# Fitting a nanobody to a mycobacterial DUF6966 protein

The nanobody covered a patch of helices and loops on a DUF6966 domain-containing protein from Mycobacterium sp. 852002-51163_SCH5372311. The surface mixed aromatic and acidic side chains with an exposed glycine-rich loop.

Target sequence: MINAMQTDGTGRDRDVEVPPDLLSALNALIERLPAIDVGTGWTDGERWAARLTASRRRIARGDPYGVNDLLAAFGGMGSFSDLYLDDDLDGLRSRVAAIAYETARRLGIQA

Starting nanobody: EVQLVESGGGLVQPGGSLRLSCAASGFTILFYSMSWVRQAPGKGLEWVSYISAISGYTNYADSVKGRFTISRDNSKNTLYLQMNSLRAEDTASYYCARIYLGRPSLSVWGQGTLVTVSS

Folding the sequences together gives this model.
């Protein structure tokens, strides 16, 4: 329920403008990330899945800064953007980033 | 297909300036960390500069701080390195790269562009 906290009309714009495609793409990405660890001895997929799940929860409950929290995962050295992913999963990561970035821009919140 | 193509290298005298470009295709540079790396003749690779995905946080090797500036133009999907106050020791082939820290052998590199600083 993205708009669960809304009680008057003046706050509605910030709570409402998360596209359904963002949550769908983000969920698909989160579900696939742990599999990258198989056979490696690494936990990068699992750790990033957990980090992105936290952002997804904020977005799903209408937190206006949830999208900004998601975008923060891409910043800095060693961030999510630096993790190797195969072509299909890399494409999904880029799609999530693109939708999140445009959503944050429209809402006037930037990472 | 992911590609990086550098340009802008050439012969320049000490104290001069040069701007390198790296045209990216097959991916959107805004969503990836990008680096400049150089290789002087007969030497190993030396990391030069880095710009982070989205926020655009930048960092530089000590040898170039204050003289070089990394930037990007997202509308042209192009990375830049502005090099000022060039010195003979800056002579190198310069590569732009999308580097994966956990799997550096899978990083994407351009073909390089040669910068020669000579009087």
């Amino acid at each position: 329920m993205i708009n669960a906290m809304q009680t008057d009309g003046t706050g509605r714009d910030r709570d409402v403008e998360v596209p359904p495609d963002l949550l769908s793409a983000l969920n698909a990405l989160i579900e696939r990330l742990p599999a990258i660890d198989v056979g490696t001895g690494w936990t990068d997929g699992e750790r990033w899945a957990a980090r992105l799940t936290a952002s997804r929860r904020r977005i799903a409950r209408g937190d206006p800064y949830g999208v900004n929290d998601l975008l923060a995962a891409f910043g800095g050295m060693g961030s999510f953007s630096d993790l190797y992913l195969d072509d299909d999963l890399d494409g999904l990561r880029s799609r999530v980033a693109a939708i999140a970035y445009e959503t944050a821009r429209r809402l006037g919140i930037q990472a | 297909e992911v590609q990086l193509v550098e340009s802008g290298g050439g012969l320049v005298q000490p104290g001069g300036s040069l701007r390198l470009s790296c045209a990216a295709s097959g991916f959107t540079i805004l969503f990836y960390s990008m680096s400049w790396v150089r290789q002087a003749p007969g030497k190993g690779l030396e990391w030069v500069s880095y710009i982070s995905a989205i926020s655009g946080y930048t960092n530089y090797a000590d040898s170039v701080k204050g003289r070089f500036t990394i930037s990007r133009d997202n509308s042209k999907n192009t990375l830049y390195l502005q090099m000022n106050s060039l010195r003979a020791e800056d002579t190198a082939s310069y590569y732009c790269a999308r580097i994966y820290l956990g799997r550096p052998s899978l990083s994407v590199w351009g073909q390089g562009t040669l910068v020669t600083v000579s009087s």

All structures came from modelling, and their scores supplied the binding effects, so nothing here was measured. Residues are numbered sequentially along each chain, without an antibody scheme. Every edit was made to the binder, and each trial was compared with the parent, the best design up to that point.

## The target's helices and central loops

Trial 1, L30I/Y32I/Y50L, was predicted to bind more weakly. In the parent's CDR1, L30 had rested on target Y101, and Y32 had hydrogen-bonded to target D90 and S94. In CDR2, Y50 had bonded to the backbone of target G76 and M77. Aliphatic side chains cannot supply such bonds, a plausible cost, but the variant could not be placed reliably and no single edit could be blamed.

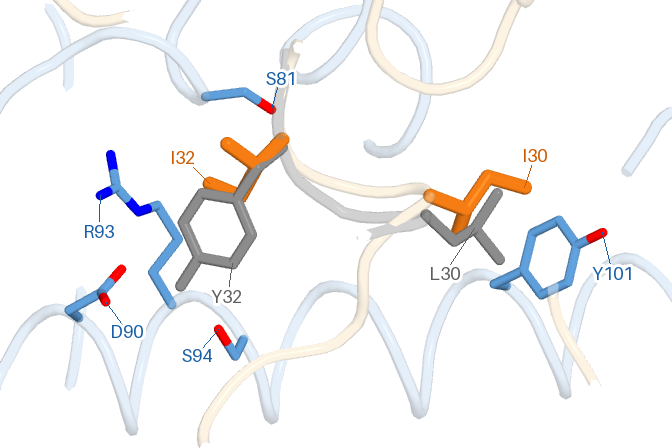
Y32I and L30I near target D90, S94 and Y101, with old side chains in gray, new ones in orange and target residues in blue. Each close-up shows one of several predicted models, with close polar atoms joined by dashes; the text follows the consensus of the predictions, so the two can differ.

Trial 2, S52T/I99L/Y100K, was inferior by the score. Binder S52 and I99 had only grazed the target, whereas Y100 in CDR3 had lain against target L83 and Y84. A flexible, charged lysine may have been a poor substitute for that ring, though the variant's position was too uncertain to tell.

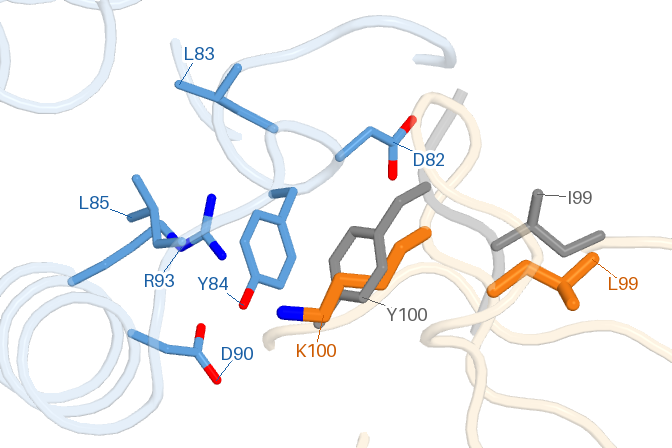
Y100K and I99L beside target D82, L83, Y84 and D90.

## CDR2 and the glycine-rich loop

Trial 3, S52K, left predicted binding about the same. Serine had skimmed target G75 and G76, and the longer lysine settled against G76. Perhaps offsetting this, binder S33 lost its hydrogen bond to target D82, and binder I54 left target F74. The parent was retained.

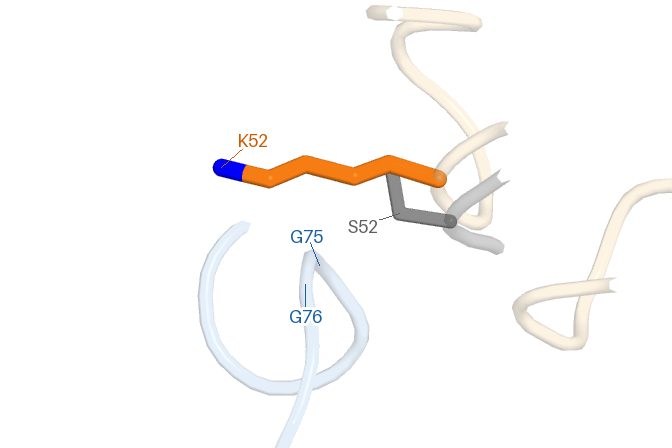
S52K next to target G75 and G76.

With A53H, trial 4 was predicted to bind worse. The alanine's methyl group had sat against target F74, where an imidazole ring probably lacked room. No dependable arrangement emerged for the variant.

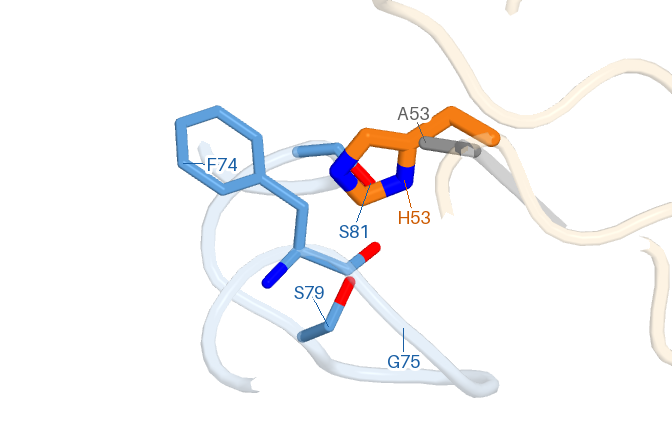
A53H, laid onto the parent's pose, near target F74, G75 and S81.

Trial 5, S55R, was predicted to bind more tightly and became the parent. Serine had scarcely reached target G75. Arginine extended to target A72 and A111 and hydrogen-bonded to the A111 backbone, so its length and polar tip apparently recruited extra surface.

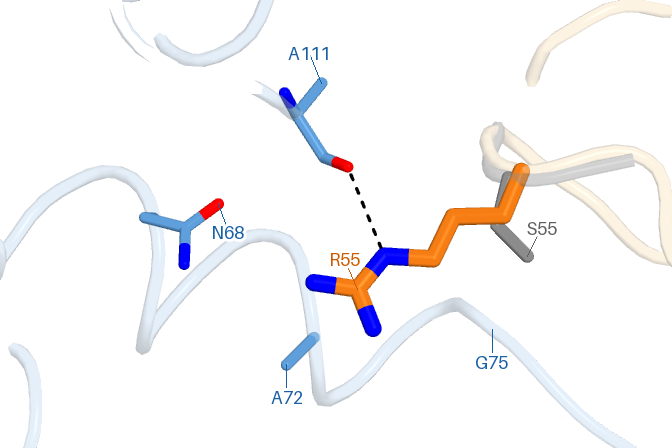
S55R among target N68, A72, G75 and A111.

## CDR3, CDR1 and the target's aspartates

G102D, in trial 6, was superior by the score and was carried forward. The CDR3 glycine had made no consistent contact, while aspartate nestled against target L83 and Y84 and hydrogen-bonded to the Y84 backbone. That attachment seemingly outweighed the loss of contact between binder I54 and target Y101.

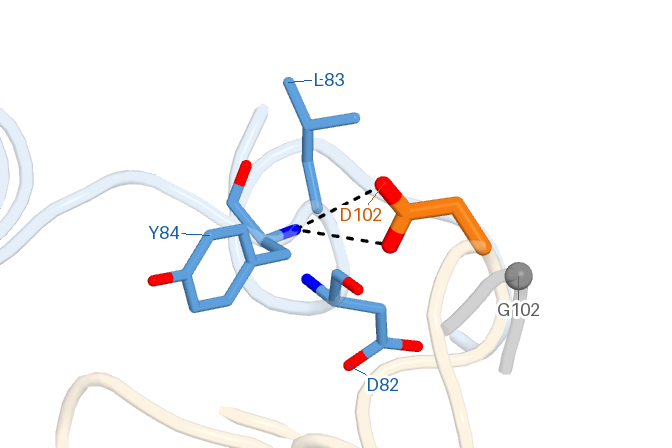
G102D beside target D82, L83 and Y84.

Trial 7, Y32W/R98Q/L101K, was predicted to bind far more weakly. Binder Y32 had hydrogen-bonded to target D90 and S94, R98 had formed a salt bridge with D90, and L101 had met target D82 through close contact and a backbone hydrogen bond. Removing both a hydroxyl and a positive charge from around D90 may have been costly, but the model could not settle on a placement.

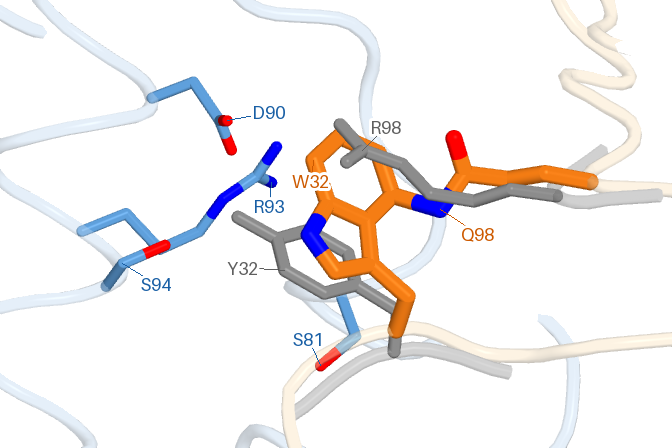
Y32W and R98Q near target D90, R93 and S94.

Trial 8 made the single edit T28D, which was inferior by the score. Neither threonine nor aspartate at this CDR1 position touched the target consistently, so the contacts offered no explanation.

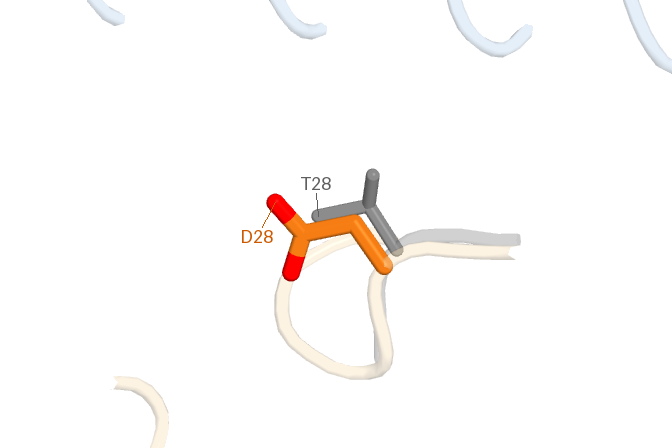
T28D, with no target residue close enough to be drawn.

For trial 9, L30I/S52G/D102E, the prediction was worse binding. Binder I30 still met target Y101, but G52 gave up the serine's contact with target G76. E102 kept the bond to target Y84's backbone without the aspartate's snug fit against L83 and Y84. Binder L101 also lost its hold on target D82, although Y100 gained contact there. The longer acid may have displaced CDR3, but its effect was not isolated.

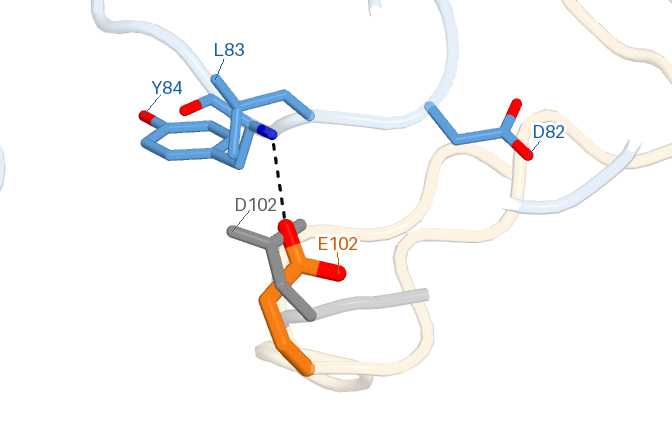
D102E beside target D82, L83 and Y84.

## Around target G76 and M77

Trial 10, T28D/Y57Q/S107G, was predicted to bind better and became the parent. Binder positions 28 and 107 had no lasting target contact before or after. In CDR2, Q57 lay against target G76, which tyrosine had not engaged. Binder Y32, W47 and Y50 also gained close contact with target S94, M77 and G76, respectively. Since T28D alone had been unfavorable, the other edits probably helped, but their shares remained unknown.

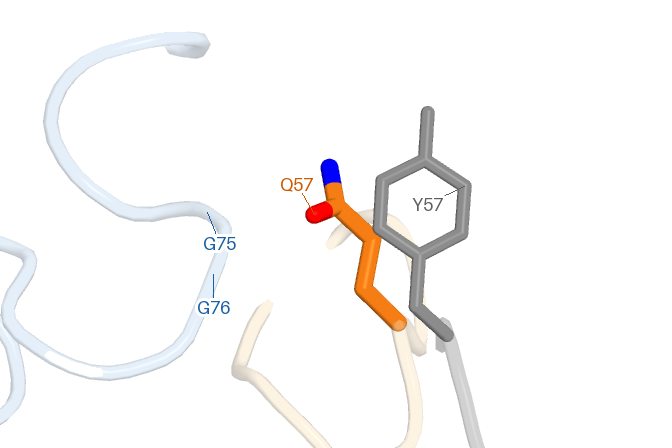
Y57Q near target G75 and G76.

Trial 11, A53G, was far inferior by the score. Alanine had lightly touched target F74, G75 and S81, and glycine only brushed F74. Across the interface, binder Y100 lost a hydrogen bond to target D90. Taken with A53H, this suggested a small space that suited a methyl group, with glycine perhaps also loosening the loop.

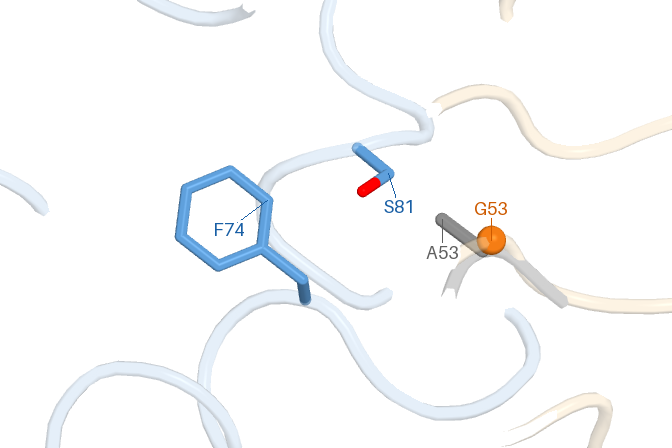
A53G near target F74 and S81.

L101I, in trial 12, was predicted to bind much worse. Like leucine, isoleucine contacted target M77 and D82 and kept the backbone bond to D82. Binder W47 left M77, while Y50 gained a bond to the M77 backbone and I54 regained target F74. These shifts did not explain so large a drop, though branching nearer the backbone might have strained CDR3.

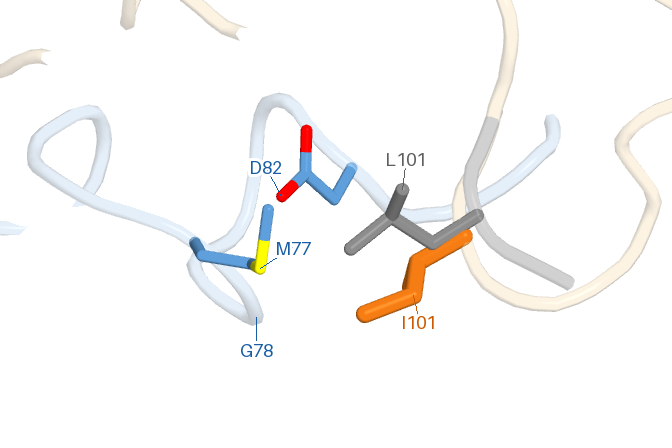
L101I beside target M77, G78 and D82.

## The target's aromatic side chains

Trial 13, I54V/R55S/L106S, was superior by the score, and all three edits passed into the new parent. Binder I54 had contacted target L71, Y101 and A111, while the smaller valine sat against L71 and F74. Restoring S55 surrendered the arginine's contacts with target A72 and A111 and its bonds, by then to N68, leaving a light touch on G75 and G76. Binder S106 met target Y84 as leucine had, and binder L101 left target M77. CDR2 may have seated better, but the contacts did not single out a cause.

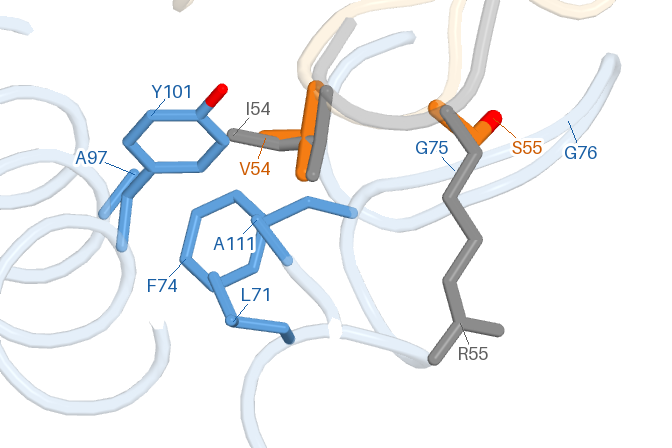
I54V and R55S among target L71, F74, G75, Y101 and A111.

Trial 14, F31W/Q57D/S106G, was predicted to bind much more weakly. Binder W31 kept the phenylalanine's contacts with target A97, A98 and Y101 and added S94. However, D57 lost the glutamine's bond to the backbone of target M77 and barely reached G76. Binder G106 only grazed target Y84, and V54 left target L71. Those losses may have outweighed the larger ring's added contact.

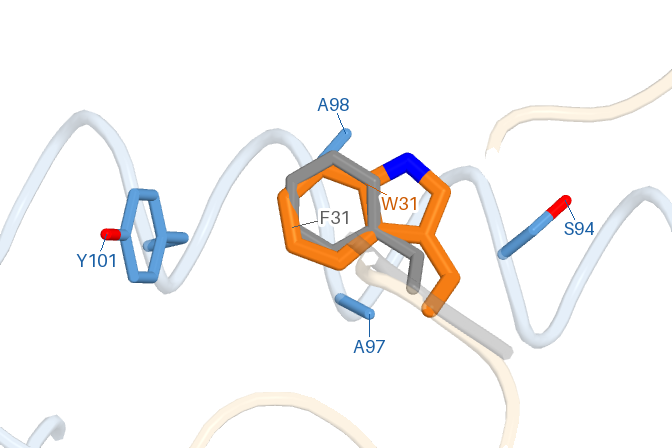
F31W beside target S94, A97, A98 and Y101.

In trial 15, Y100H was far inferior by the score. Histidine still lay against target D82, L83 and Y84 but lacked the tyrosine's hydrogen bond to target D90. The shorter ring probably could not span the distance, implying that the hydroxyl mattered.

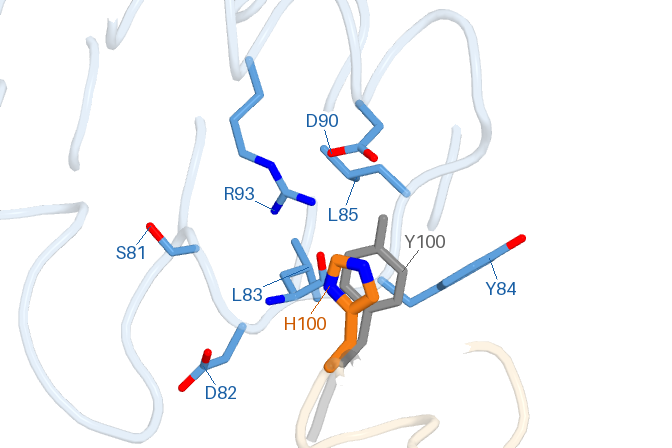
Y100H near target D82, L83, Y84 and D90.

Trial 16, Q57R/Y100G/L101M, was predicted to bind far worse. Binder Q57 had engaged target G76 and M77, Y100 had linked target D82–Y84 with D90, and L101 had held D82. The variant had no trustworthy placement. Losing the tyrosine was a likely contributor, given Y100H, but was not separable from the other edits.

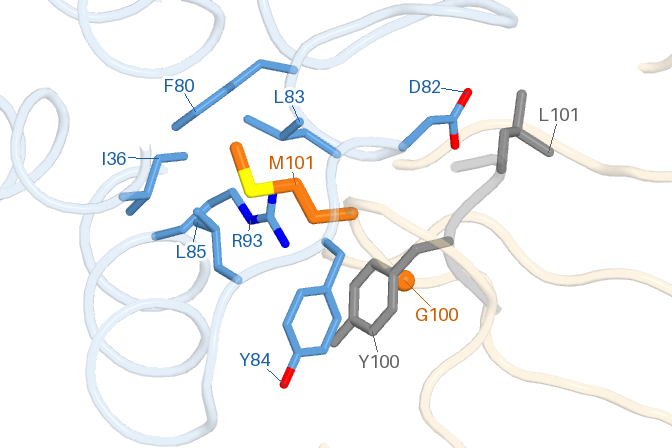
Y100G and L101M, laid onto the parent's pose, near target D82, L83 and Y84.

## The whole interface

The best design came from trial 13 and differed from the start by T28D/I54V/Y57Q/G102D/L106S/S107G. It was predicted to bind far more tightly than the starting nanobody, with a confidently modelled interface.

Final nanobody: EVQLVESGGGLVQPGGSLRLSCAASGFDILFYSMSWVRQAPGKGLEWVSYISAVSGQTNYADSVKGRFTISRDNSKNTLYLQMNSLRAEDTASYYCARIYLDRPSSGVWGQGTLVTVSS

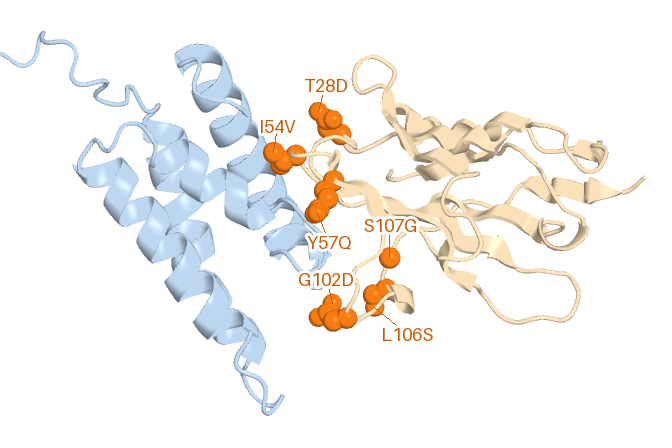
The final complex, with the target in pale blue, the binder in pale orange and side chains that differ from the start as orange spheres.

The predictions favored a CDR3 fitted to target D82–Y84, with tyrosine at binder position 100, leucine at 101 and aspartate at 102, even though the last sat near the like-charged target D44. Target D90 was held by binder Y100, Y32 and R98, the latter two tested only in combined edits.

Along target L71–M77, the predictions favored alanine at binder position 53 and, as part of combined edits, valine at 54 and glutamine at 57. Binder Y50 and S52 bonded to the exposed backbone there, while L30 and F31 gave target Y101 hydrophobic partners. Arginine at binder position 55 helped in one setting but proved dispensable.

The clearest things to avoid were histidine or glycine at binder position 53, histidine at 100 and isoleucine at 101. In these models, even a conservative edit that kept its own contacts could be costly.